The starting design is a 93-residue minibinder that lays an extended segment along a strand of its target and rests three helices against a helical stretch. The target is a TonB C-terminal domain-containing protein from Flavobacteriaceae.

Target sequence: MYRIIFLFSIVLLTSCNYFEQKKVYSEDLVEEELKSISFNDVDDFPSFENCDDISNKADRKRCFETTLISHVNTYLTEQTIIVSKDLTDTVSITFEVAKTGDIEIVEVDMNSESRLQIDALDSLIHHSIKTLPKIYPAIKRGQAVKTRFKLPIVIDIKT

Starting binder: KKITFKFPMVLFFQNNGDFTDEELGEILSELFENLDDDQLERLIKRVEKMLEEVDDDDDEDEEQRRQRRRYYRRVLRYIRRRLRRVRRRRRRQ

Binder T4, K6, F12 and Q14 form backbone hydrogen bonds along target R148 to D156, while the binder's helices cover target E27 to F39. All structures and changes in binding here come from prediction, not measurement.

## Candidate 1

Problem: How does Q39Y, in the binder's second helix, fare?

Solution: It is far inferior by the score. Glutamine hydrogen-bonds to target E27 and rests against it, whereas tyrosine only grazes it. Binder R46 also loses its salt bridge to target D28, suggesting that the ring fits this acidic patch poorly.

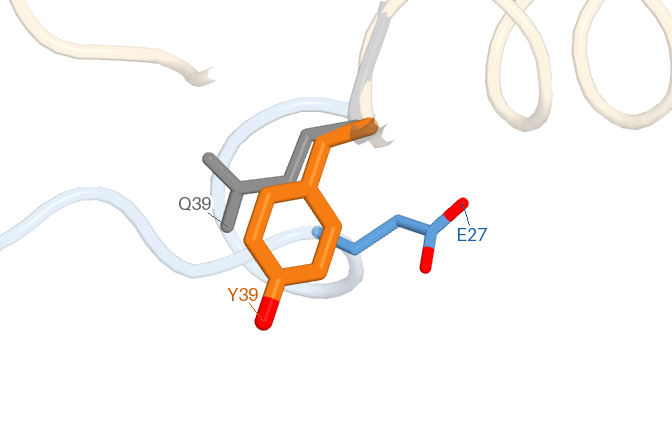
Q39Y beside target E27, with the old side chain gray, the new one orange and the target blue. Only one of the repeated predictions is pictured each time, with dashes for its possible hydrogen bonds; a bond that most other predictions lack is treated as absent in the text.

## Candidate 2

Problem: What follows from P8E, in the loop after the binder's strand?

Solution: By the score, this candidate is far inferior. Proline lies against target L151 and P152, but the glutamate variant cannot be placed reliably. A flexible, charged residue probably suits this nonpolar surface less than a rigid ring.

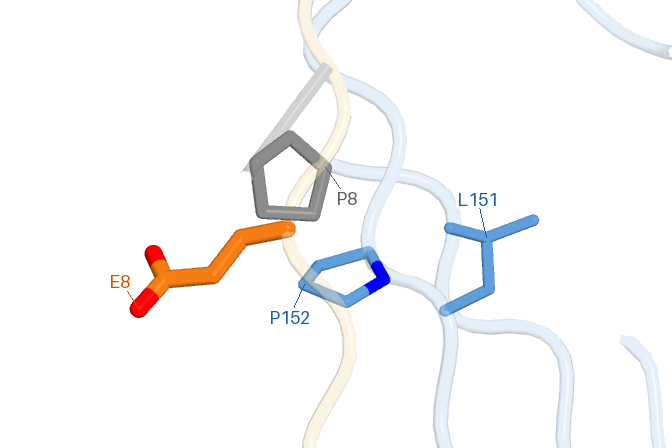
P8E with target L151 and P152.

## Candidate 3

Problem: What does N15G do, farther along that loop?

Solution: The result is far inferior by the score. Asparagine only brushes target N40, and glycine adds a backbone hydrogen bond to target R148. However, binder F13 trades target K61 and F64 for N40 and T147, so glycine's flexibility may let the loop slip.

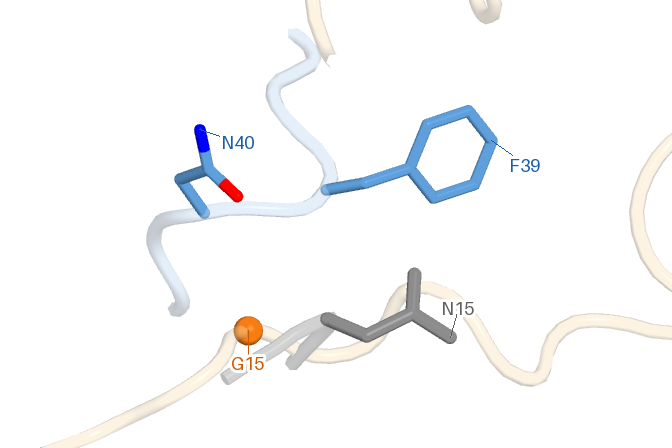
N15G with target F39 and N40.

## Candidate 4

Problem: How does F19M, just before the binder's first helix, compare?

Solution: It proves far inferior by the score. Phenylalanine nestles among target I37, K140 and V145, while methionine meets only target F39. The site seems to need the ring's shape as well as its hydrophobicity.

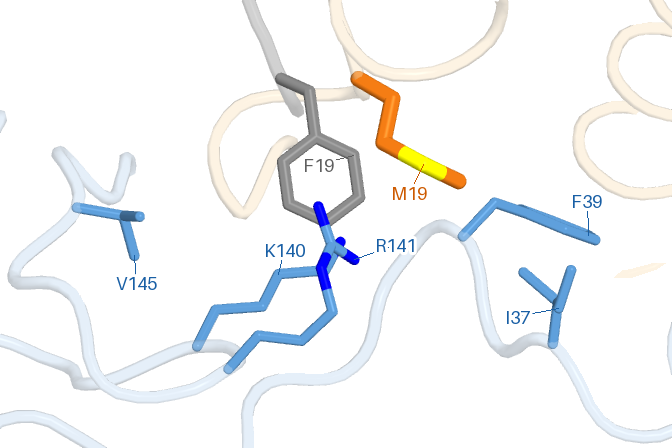
F19M with target I37, F39, K140, R141 and V145.

## Candidate 5

Problem: What happens with L11K, in the binder's long loop?

Solution: This mutation is inferior by the score. Leucine sits among target F64, E65, L68, I69, F149 and L151. Lysine exchanges all of these for a backbone hydrogen bond to target K150, probably because burying a charge in this largely nonpolar pocket is costly.

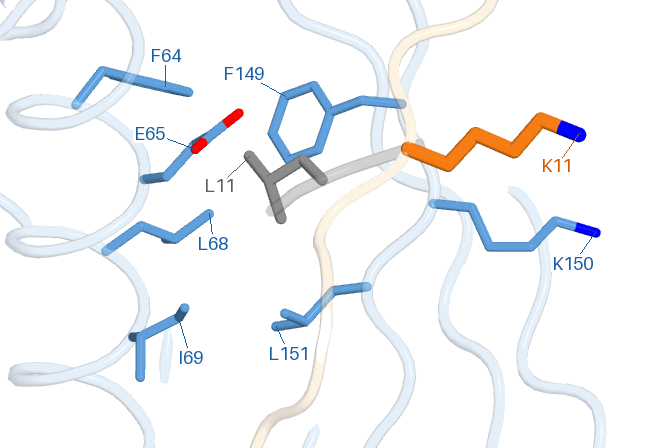
L11K with target F64, E65, L68, I69 and F149 to L151.

## Candidate 6

Problem: Where does R46Q, in the second helix, leave the binder?

Solution: It is inferior by the score. Arginine's salt bridges to target D28 and E31 become hydrogen bonds from a neutral glutamine. The partners are the same, which suggests that the positive charge matters.

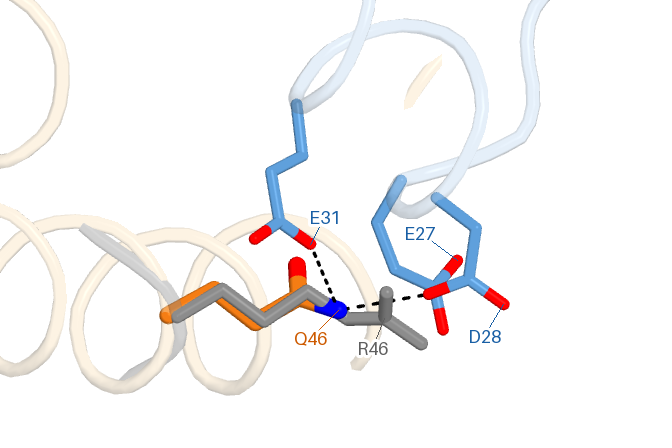
R46Q with target E27, D28 and E31.

## Candidate 7

Problem: What is the effect of F7I, just past the binder's strand?

Solution: By the score, it is inferior. Isoleucine keeps phenylalanine's contacts with target I69, N73, L151 and I153 but loses V72, and contacts at the binder's N-terminus rearrange. The shorter side chain may underfill this groove between helix and strand.

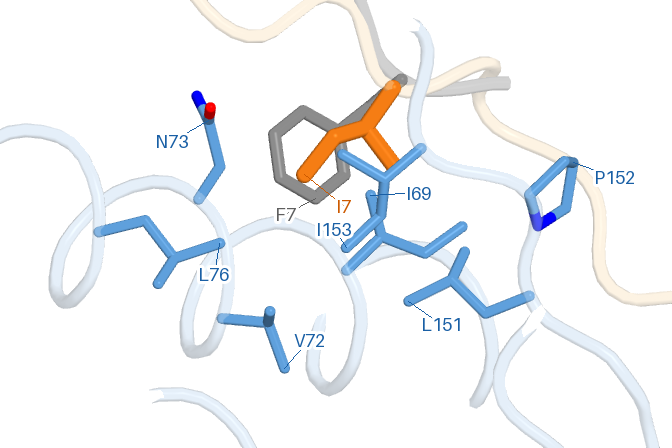
F7I with target I69, V72, N73, L76 and L151 to I153.

## Candidate 8

Problem: How does another mutation at binder position 11, L11V, perform?

Solution: Valine, too, is inferior by the score. Of leucine's target partners it retains only E65 and F149. Taken with the lysine result, this implies that the pocket needs reach as well as nonpolar character.

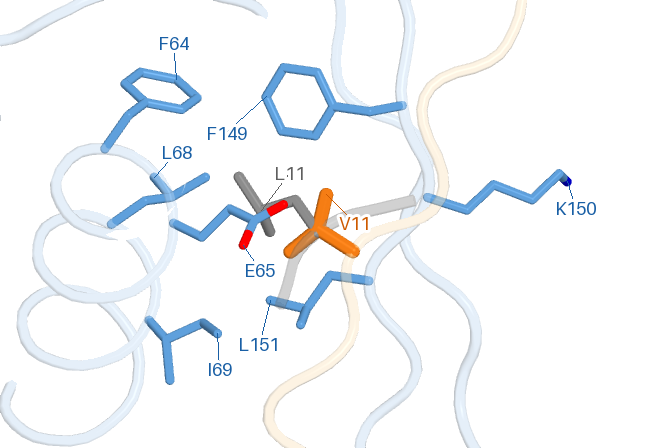
L11V with target F64, E65, L68, I69 and F149 to L151.

## Candidate 9

Problem: What comes of L28S, in the binder's first helix?

Solution: The candidate is far inferior by the score. Leucine makes only glancing contact with target L34, yet serine leaves the binding arrangement uncertain. Direct contacts explain little, so leucine may instead help hold the binder's helices together.

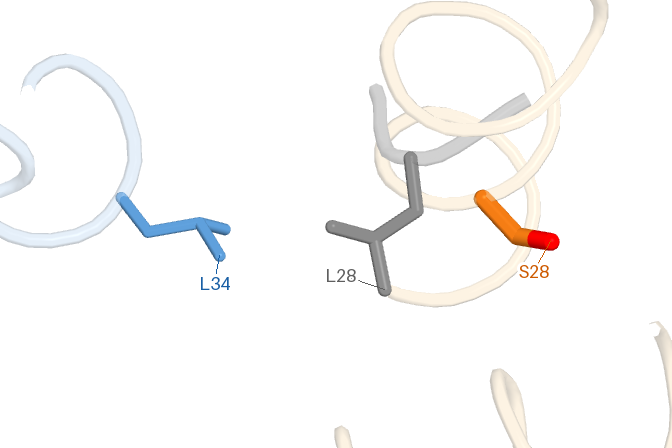
L28S with target L34.

## Candidate 10

Problem: How does the binder respond to Y71D, in its third helix?

Solution: It becomes far inferior by the score, and the starting design remains the running best. Tyrosine hydrogen-bonds to the backbone of target L34 and presses against L34 and I37, whereas aspartate meets only target F39. A short acid seems unable to replace either the ring or its hydroxyl.

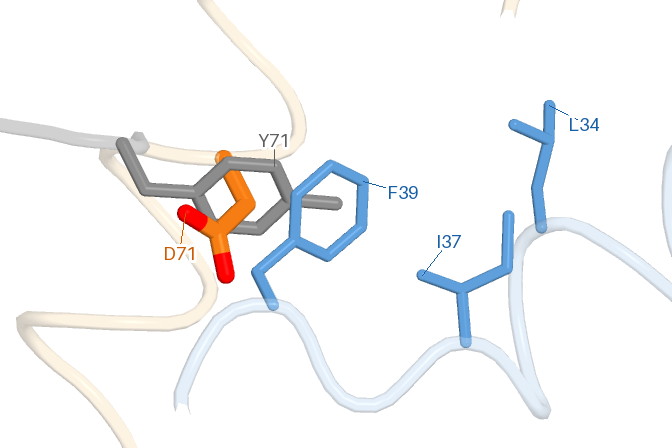
Y71D with target L34, I37 and F39.

## Candidate 11

Problem: What does D18V, late in the binder's long loop, bring?

Solution: It is superior by the score and becomes the running best. Both residues merely skim target K146, so the contacts do not explain the gain. Valine's preference for an extended backbone might contribute.

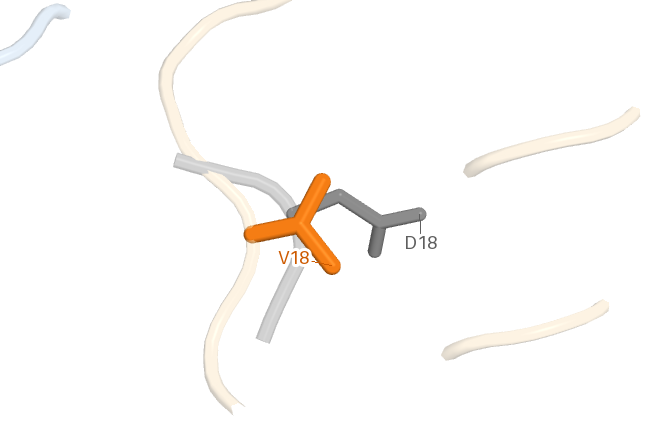
D18V, with no target residue near enough to draw.

## Candidate 12

Problem: With D18V kept, how does E60L, in the loop before the binder's third helix, fare?

Solution: Superior by the score, it is carried forward. Glutamate grazes target F39, and leucine has no lasting target contact. Elsewhere, binder N15 and N16 gain hydrogen bonds to the backbones of target R148 and F39 respectively, and binder I27 meets target I37. The benefit therefore looks indirect.

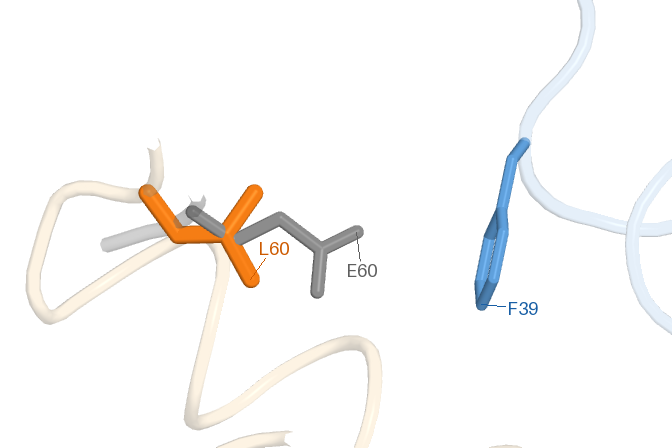
E60L with target F39.

## Candidate 13

Problem: What happens when Y72W, in the binder's third helix, joins those two mutations?

Solution: The candidate is superior by the score and takes over as the running best. Tyrosine rests only on target F39, while tryptophan also reaches target L34 and K35. Its larger ring probably covers more nonpolar surface on this helix.

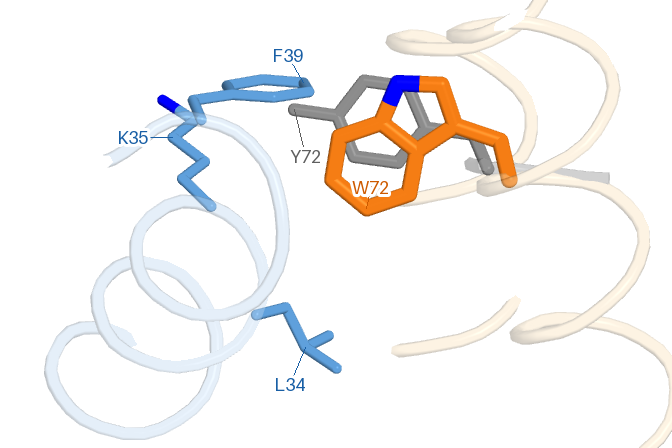
Y72W with target L34, K35 and F39.

## Candidate 14

Problem: How does F5N, in the binder's strand, compare with the running best?

Solution: The two are about level by the score, so F5 stays. Phenylalanine contacts target L76, I81, I153 and I155, whereas asparagine just brushes target N73 and T77. Binder M9 newly settles against target I69, N73 and L151, which may offset the lost hydrophobic contact.

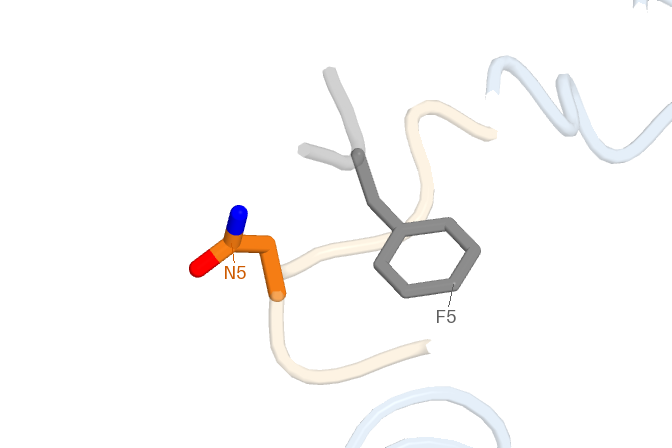
F5N, with no target residue close enough to show.

## Candidate 15

Problem: What does Y71Q do in the binder's third helix?

Solution: It is inferior by the score. Glutamine hydrogen-bonds to target S38 and touches S38 and F39, but gives up tyrosine's hold on target L34 and I37. As with aspartate, losing the ring and its hydrogen bond to the target backbone is the likely cost.

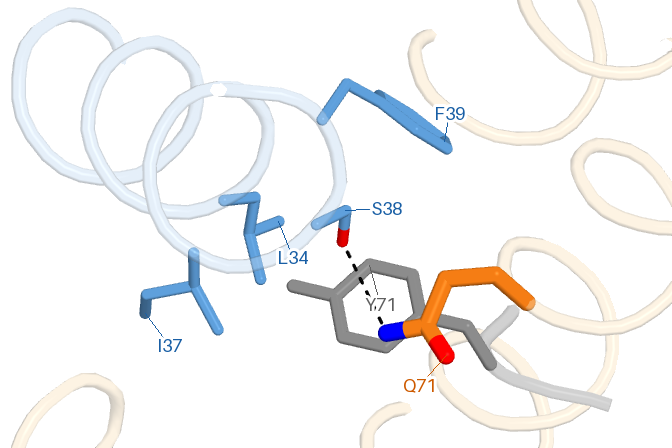
Y71Q with target L34, I37, S38 and F39.

## Candidate 16

Problem: How does I27V, in the binder's first helix, turn out?

Solution: By the score, it is inferior to the running best. Isoleucine spans target I37 and R141, but valine reaches only I37, and binder F19 loses target R141 too. One extra carbon appears to help hold this cluster together.

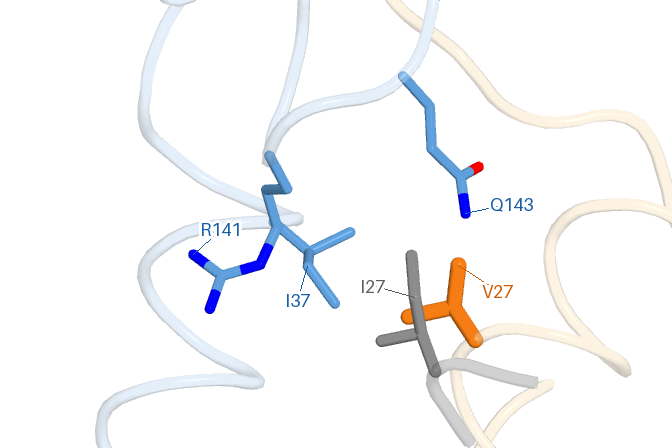
I27V with target I37, R141 and Q143.

## Candidate 17

Problem: What results from N34G, between the binder's first two helices?

Solution: It is comparable by the score and is not kept. Neither residue has a persistent target contact, and this loop seems to tolerate glycine's flexibility.

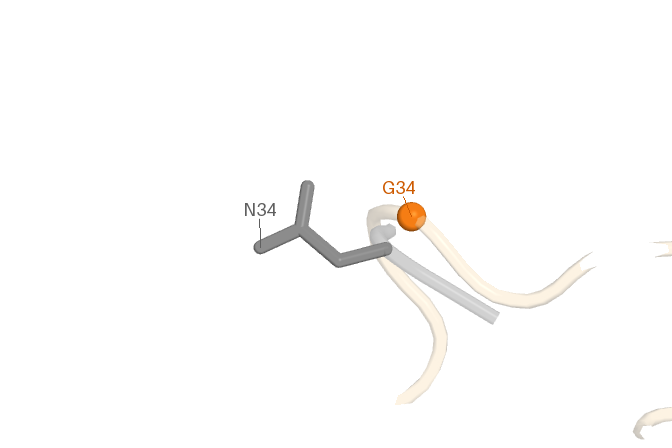
N34G, with no target residue within drawing distance.

## Candidate 18

Problem: What is the outcome of E63D, early in the binder's third helix?

Solution: The score is essentially unchanged, and the running best stands. Glutamate forms a salt bridge with target R148, while aspartate forms one with target K150. One charge pair plausibly substitutes for the other.

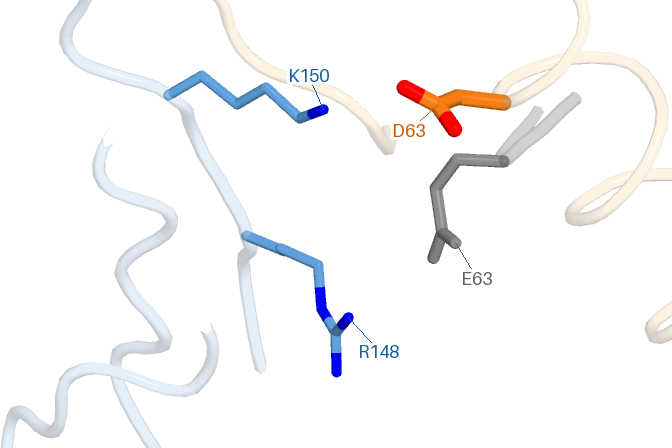
E63D with target R148 and K150.

## What the target wants

The best design overall carries D18V, E60L and Y72W. It is far superior to the start by the score, and its interface is predicted with confidence.

Final binder: KKITFKFPMVLFFQNNGVFTDEELGEILSELFENLDDDQLERLIKRVEKMLEEVDDDDDLDEEQRRQRRRYWRRVLRYIRRRLRRVRRRRRRQ

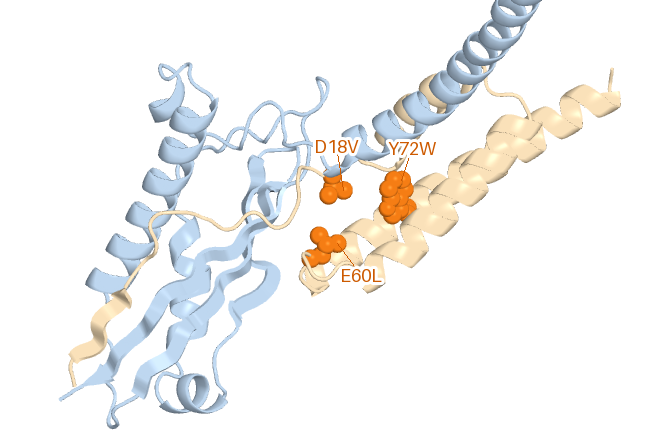
The whole final complex, with the target pale blue, the binder pale orange and side chains that differ from the start as orange spheres.

Along the target's strand, the predictions favor backbone pairing backed by well-fitted nonpolar side chains: phenylalanine at binder position 7, proline at 8 and leucine at 11. Around target L34, I37 and F39, they favor binder F19, I27, Y71 and W72, combining broad rings with sufficient aliphatic reach. The target's acidic patch at E27, D28 and E31 is best served, among the residues tried, by binder Q39 and a positively charged R46.

The predictions also favor binder N15, V18, L28 and L60, possibly through effects on the binder's shape. They disfavor charge at positions 8, 11 and 71, smaller side chains at the nonpolar anchors, and glycine at 15. Binder positions 5, 34 and 63 each tolerate the one mutation tried.